Q: How can a binder cover a patch of greasy side chains while satisfying the charges and backbone groups around it? That is the problem posed by this site on a flagellar operon protein from Eubacteriales.

The target sequence is: MQFADVLQKEADKAQSVQFSKHAVQRVRERGIEMTDGLLKDLNQAVSKAREKGARDVVIIGESGAFIVNVPHNVVVTTMSGTEMRENIFTNIDSAVLM

The starting minibinder is: SLFEFEFERLTEVVERLRAISRGDRAAFRREAERAREVIRGIERDIDEGRFSRRELFRLLLLAFDAMDIIGERGNAWEEEDRRRAAQ

The two are predicted to dock like this:
């Protein structure tokens, strides 16, 4: 691996969304496989949300909704459609389709 | 209104996704792509401030329903494919 490739991978890793302990547990409970592809799609969605100035975004995908606090770069939780109906997020200021 | 138009369109998408036969994977995939395009349009309208907060949440719930149906159908097909591969 060339030095430039290593620097790029570390820069990408530093910008990657982090998961709260709660979100990790929810991902496991739902059986969501956190592949490199899913993480890349999540990071791209968060980047879009950041570009438009969002603070609390719902990212909607086939695996469910991911609630992200953009300034802290943290996935707060993942939810099913049923859970989303029961827990209306009054702080959400943006949505991104993944 | 824009909200009523998008709400009705998204409701129809959800109904169509539910109605397509499990065996007709091609028809479902075509409808799933149409659903994604509708949702992307709504995402753009949200960005432009076109909806009240209540309207926003109602549209988001429908978008979530559509994506949930799409995801669950894909999971079911993966399970079917695994069963066939094991036979």
């Amino acid at each position: 691996m060339q030095f430039a490739d290593v620097l790029q991978k570390e820069a990408d890793k530093a910008q990657s969304v982090q998961f709260s302990k709660h979100a990790v547990q929810r991902v496991r409970e739902r059986g969501i496989e956190m592949t490199d592809g899913l993480l890349k799609d999540l990071n791209q969605a968060v980047s879009k949300a950041r570009e438009k100035g969002a603070r609390d975004v719902v990212i909607i995908g086939e695996s469910g909704a991911f609630i992200v606090n953009v300034p802290h770069n943290v996935v707060v939780t993942t939810m099913s459609g049923t859970e989303m109906r029961e827990n209306i997020f009054t702080n959400i200021d943006s949505a991104v389709l993944m | 209104s824009l909200f009523e138009f998008e709400f009705e369109r998204l409701t129809e998408v959800v109904e169509r996704l539910r109605a397509i036969s499990r065996g007709d994977r091609a028809a479902f995939r075509r409808e799933a792509e149409r659903a994604r395009e509708v949702i992307r349009g709504i995402e753009r309208d949200i960005d432009e401030g076109r909806f009240s907060r209540r309207e926003l949440f109602r549209l988001l719930l429908l978008a979530f329903d559509a994506m949930d149906i799409i995801g669950e159908r894909g999971n079911a097909w993966e399970e079917e494919d695994r069963r066939r591969a094991a036979q």

A: Burying nonpolar surface generally helps, but polar groups that lose water need new partners. Every structure and outcome here is computed, with no binding measured. Each variant changes the binder and is compared with the baseline, the best design so far.

Q: What does M67K do in helix 3, where methionine lies against target I60, G61, E62 and L97?

A: Predicted affinity falls sharply, and no reliable complex emerges. Placing a charge beside nonpolar residues may be costly in this sequence.

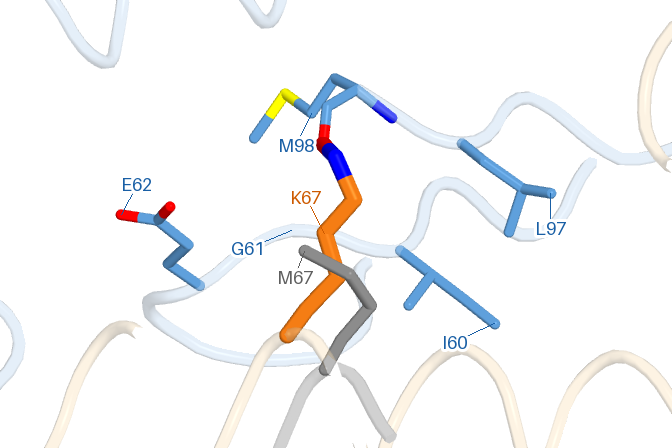
M67K near target I60, E62 and L97, with the old side chain gray, the new one orange and target residues blue. Dashes in these pictures mark polar contacts in a single prediction; the text counts only contacts that most of the models share.

Q: And R53S with G71K? In helix 3, R53 hydrogen-bonds to the target's T90 backbone, and G71 grazes target E62.

A: The pair is far inferior by the score, and the binder's placement is uncertain. A lost hydrogen bond or added bulk could be responsible.

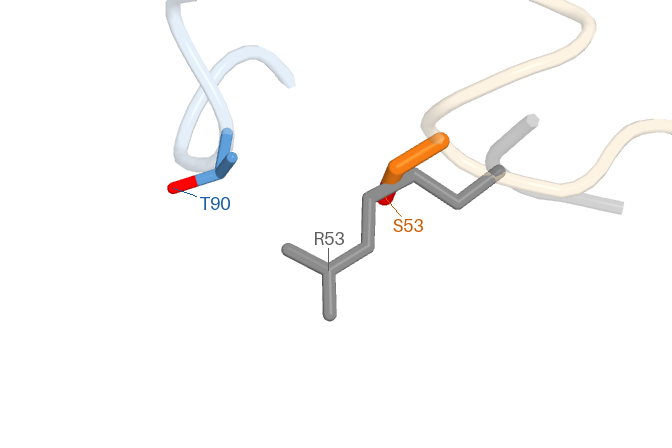
R53S beside target T90.

Q: What about E43Q with M67K? E43, in helix 2, touches target V96 and bonds to the L97 backbone, while M67 has its original contacts.

A: Predicted affinity rises, making this the baseline. Q43 bonds to the backbones of target A95 and L97. K67 lies along target I60, G61 and E62 and bonds to the M98 backbone. Since M67K alone fares badly, E43Q makes the difference when lysine is present, perhaps because an amide both donates and accepts hydrogen bonds. Whether lysine itself helps remains unknown.

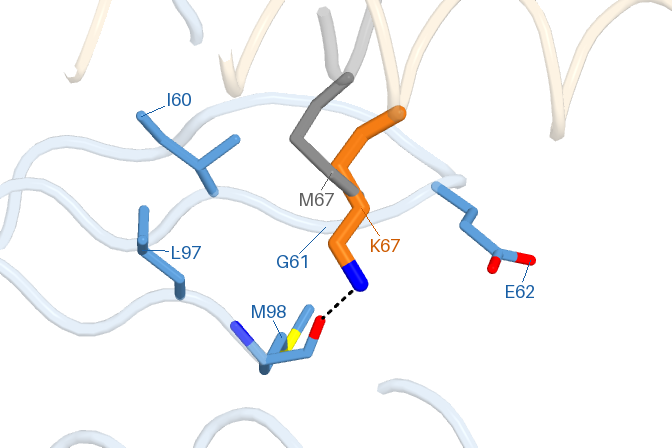
M67K with target I60, G61, E62 and M98.

Q: How does Q43L with F57A fare? Besides its backbone bonds, Q43 touches target K48 and V96. F57, in helix 3, meets target I88 and F89.

A: It is expected to reduce affinity greatly, and gives no dependable structure. Leucine cannot make the amide's bonds and alanine covers little surface, so either may contribute.

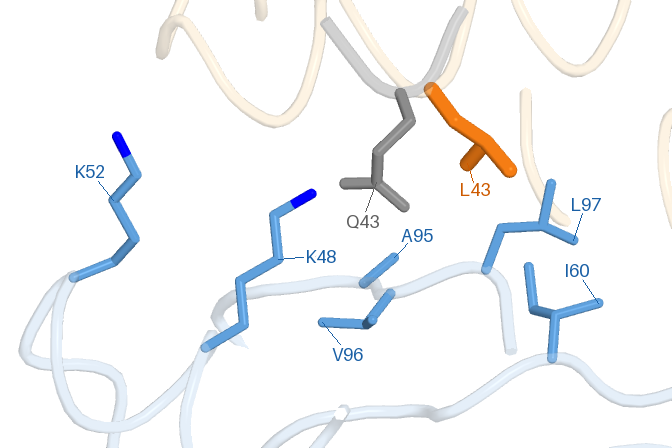
Q43L near target A95, V96 and L97.

Q: What happens with R53Q? The arginine now rests on target F89 and bonds to the F89 and I92 backbones.

A: Predicted affinity falls. Glutamine keeps only the I92 bond, and binder D47 loses a salt bridge to target K48. Arginine's reach may suit this loop better.

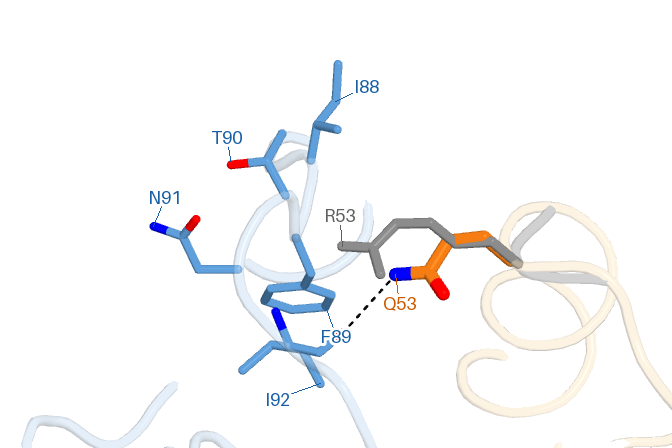
R53Q beside target F89 and I92.

Q: And F64A with K67H? F64, in helix 3, sits among target I60, A65, S80, G81 and M84, while K67 reaches the target's M98 backbone.

A: Predicted affinity falls steeply, leaving no trustworthy contacts to inspect. Removing the ring may leave a cavity, and histidine may be too short, but their effects cannot be separated.

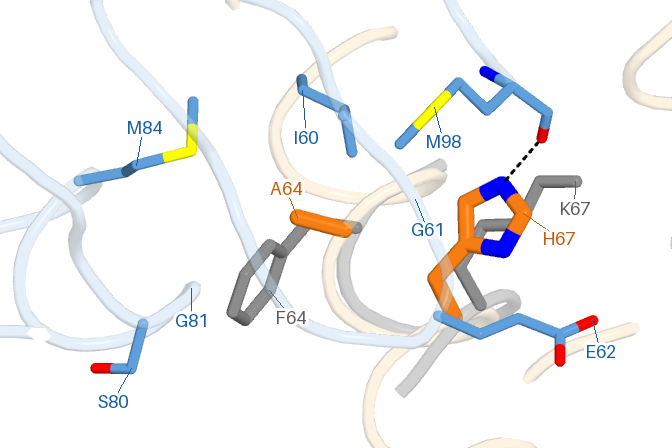
K67H and F64A near target I60, E62, M84 and M98.

Q: What of Q43L with R53D, replacing side chains that both bond to the target's backbone?

A: This variant is far inferior by the score, with no clear binding arrangement. Neither new side chain normally donates hydrogen bonds, which may explain it.

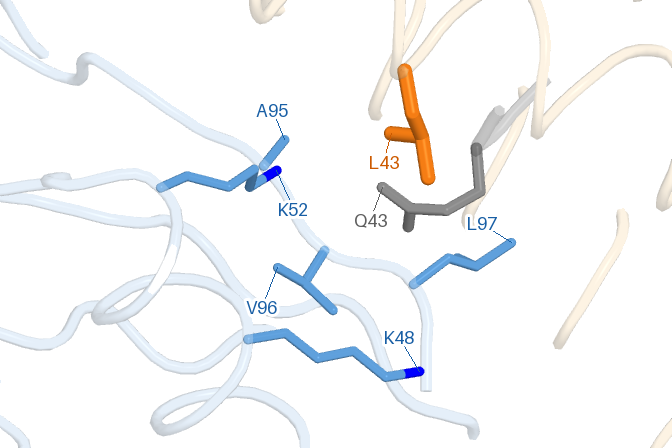
Q43L with target K48, A95 and L97.

Q: Suppose Q43M accompanies F57D, altering the contacts with target A95 and L97 and with target I88 and F89?

A: That is expected to reduce affinity severely, and the complex is uncertain. Methionine lacks the amide, while aspartate brings charge to a nonpolar patch. Both are plausible costs.

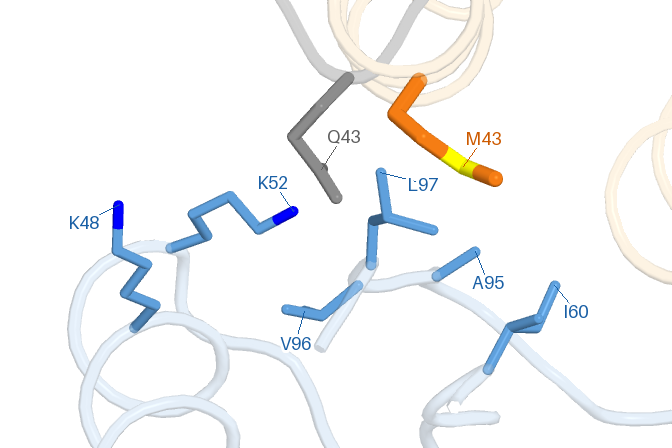
Q43M near target A95, V96 and L97.

Q: What does I39V do in helix 2, where isoleucine touches target L97?

A: Predicted affinity falls. Valine still touches L97, so the contacts offer no clear explanation, though a smaller side chain may fit less snugly.

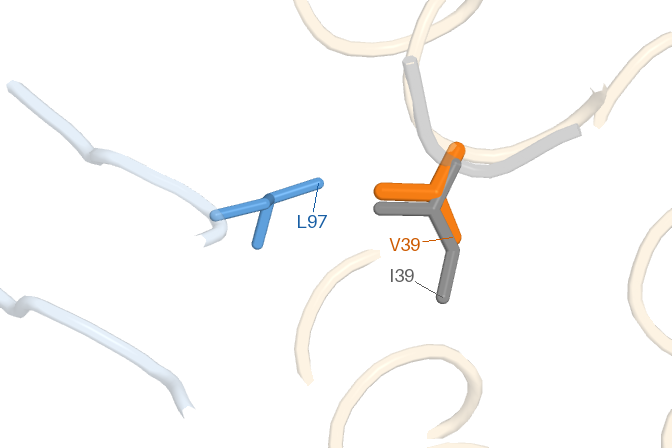
I39V beside target L97.

Q: And F64L, replacing the ring among target I60, G81 and M84?

A: By the score it is far inferior, and the binder has no settled position. Leucine is also hydrophobic, so the ring's size or flat shape probably matters.

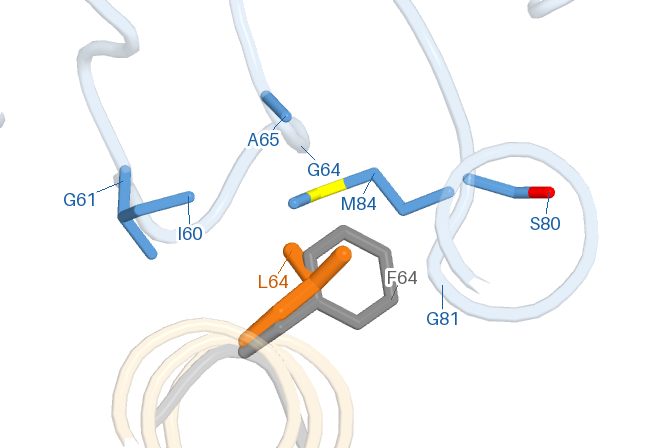
F64L among target I60, A65, G81 and M84.

Q: How about F57Y with F64Y? F57 meets target I88 and F89, and F64 occupies that same patch by target M84.

A: The pair is expected to enhance affinity and becomes the baseline. Y57 touches target R85 and I88 and bonds to the R85 backbone. Y64 keeps the ring's contacts and adds hydrogen bonds to target R30 and the G81 backbone. The hydroxyls probably help by finding polar partners, though neither change can be credited alone.

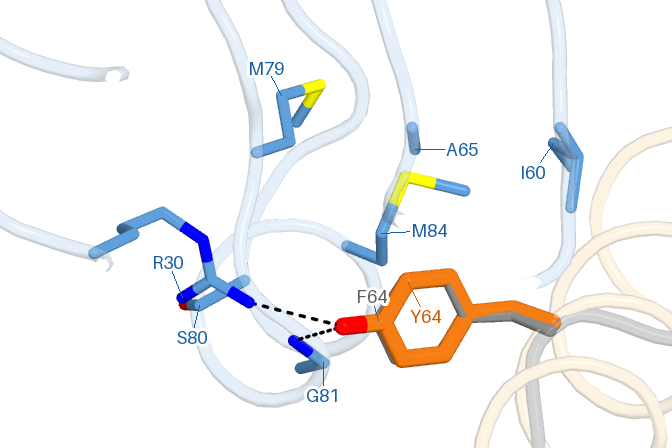
F64Y with target R30, I60, G81 and M84.

Q: What follows from Q43M with Y64L? Q43 bonds to target A95 and L97, and Y64 to target R30 and G81.

A: Predicted affinity falls a long way, without a credible complex. Losing the amide and the ring could both matter, and leucine at binder position 64 already fares badly alone.

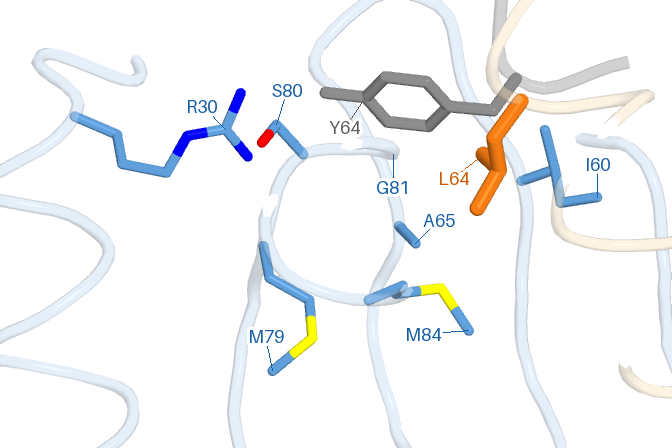
Y64L near target R30, G81 and M84.

Q: And D68R in helix 3, where aspartate has no consistent target contact?

A: It is superior by the score and joins the baseline. R68 bonds to the target's E62 backbone and touches S63. Binder Y64 gains contact with target G64 but loses its bond to R30. Arginine probably helps by reaching a loop that aspartate cannot engage.

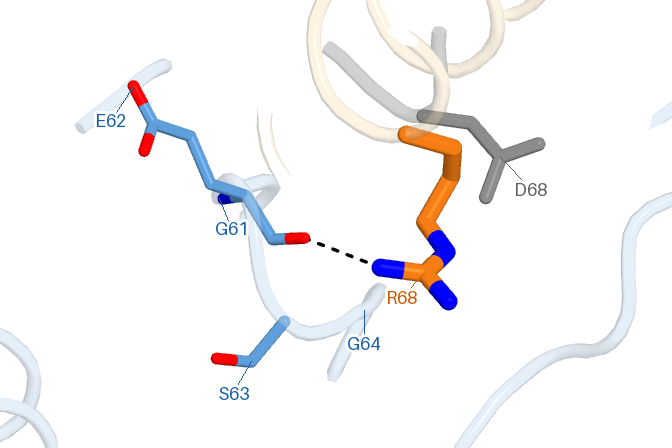
D68R beside target E62 and S63.

Q: What about Y57T with L60F in helix 3? Y57 now lies against target N87, F89 and I92, and L60 against target I60 and A95.

A: These changes are expected to reduce affinity greatly, and the new contacts cannot be read reliably. Threonine may cover too little of the loop, or phenylalanine may crowd the strands.

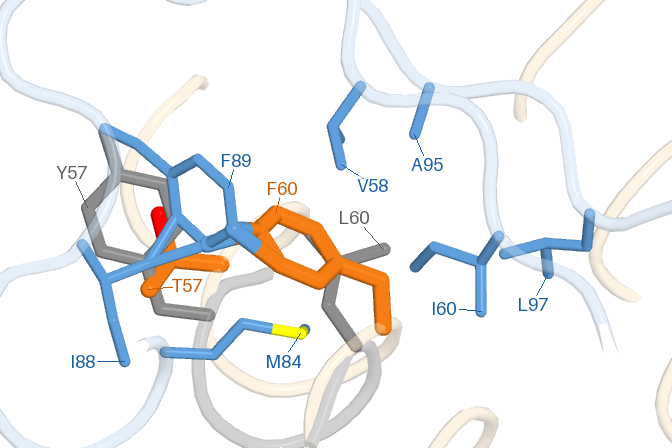
L60F and Y57T near target I60, F89 and A95.

Q: How does R68V with I70K fare? R68 engages target E62 and S63, and I70, also in helix 3, touches that glutamate.

A: Predicted affinity falls. V68 only brushes target E62. K70 forms a salt bridge with it, but binder R36 loses its own. Trading one bridge for another may not repay the lost backbone bond.

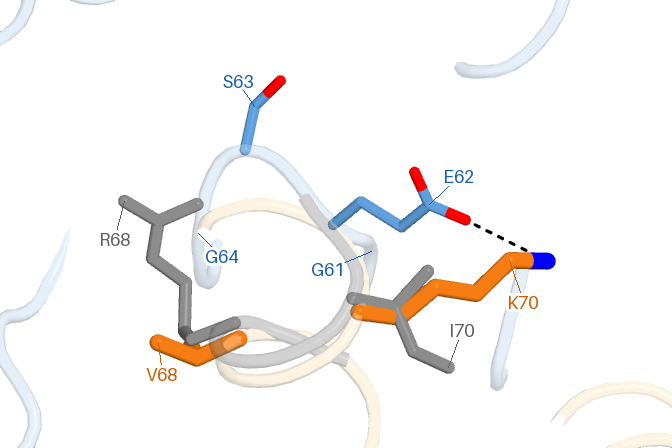
R68V and I70K with target E62 and S63.

Q: And R68Y, replacing the arginine at target E62 and S63?

A: It is inferior by the score. Y68 finds no lasting contact, binder Y64 loses target G64, and binder R18 approaches the like-charged target R85, although binder Y57 gains a bond to the target's F89 backbone. Losing arginine's hold on the loop is a likely cause.

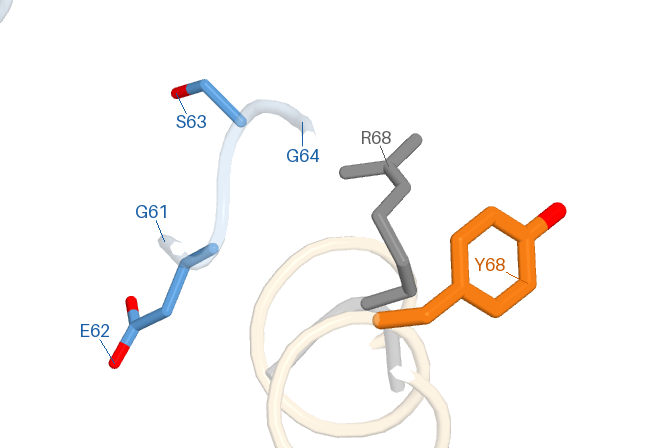
R68Y near target E62, S63 and G64.

Q: Which design is best overall?

A: The one carrying E43Q, F57Y, F64Y, M67K and D68R. It is far superior to the start by the score, and its interface is confidently predicted.

Its sequence is: SLFEFEFERLTEVVERLRAISRGDRAAFRREAERAREVIRGIQRDIDEGRFSRRELYRLLLLAYDAKRIIGERGNAWEEEDRRRAAQ

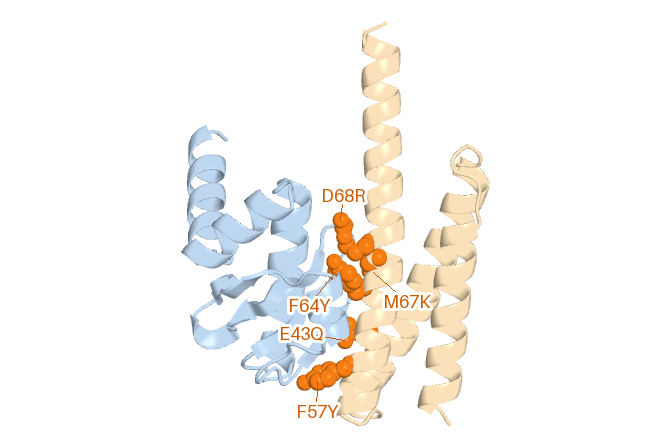
The final complex, with the target pale blue, the binder pale orange and side chains that differ from the start as orange spheres.

Q: What does this target want from a binder?

A: The predictions favor a nonpolar center edged with hydrogen bonds to the target's backbone. Binder I39 and A63 cover target L97, binder L60 meets target I60 and A95, and binder L61 meets target M84 and R85. Aromatic rings are favored at binder positions 57 and 64, with the tyrosine pair best among those tried.

Around that center, they favor glutamine at 43 for the target's A95 and L97 backbones, lysine at 67 alongside that glutamine, and arginine at 68 for the target's E62 backbone. Binder R36 and D47 supply salt bridges to target E62 and K52, respectively. Arginine is also preferred to glutamine at 53, though it is not among the final contacts.

The predictions argue against leucine at 64, valine at 39, tyrosine at 68, and lysine at 67 while 43 remains glutamate. Nonpolar residues at 43 and small ones at 57 also look unfavorable, although that evidence comes only from paired changes.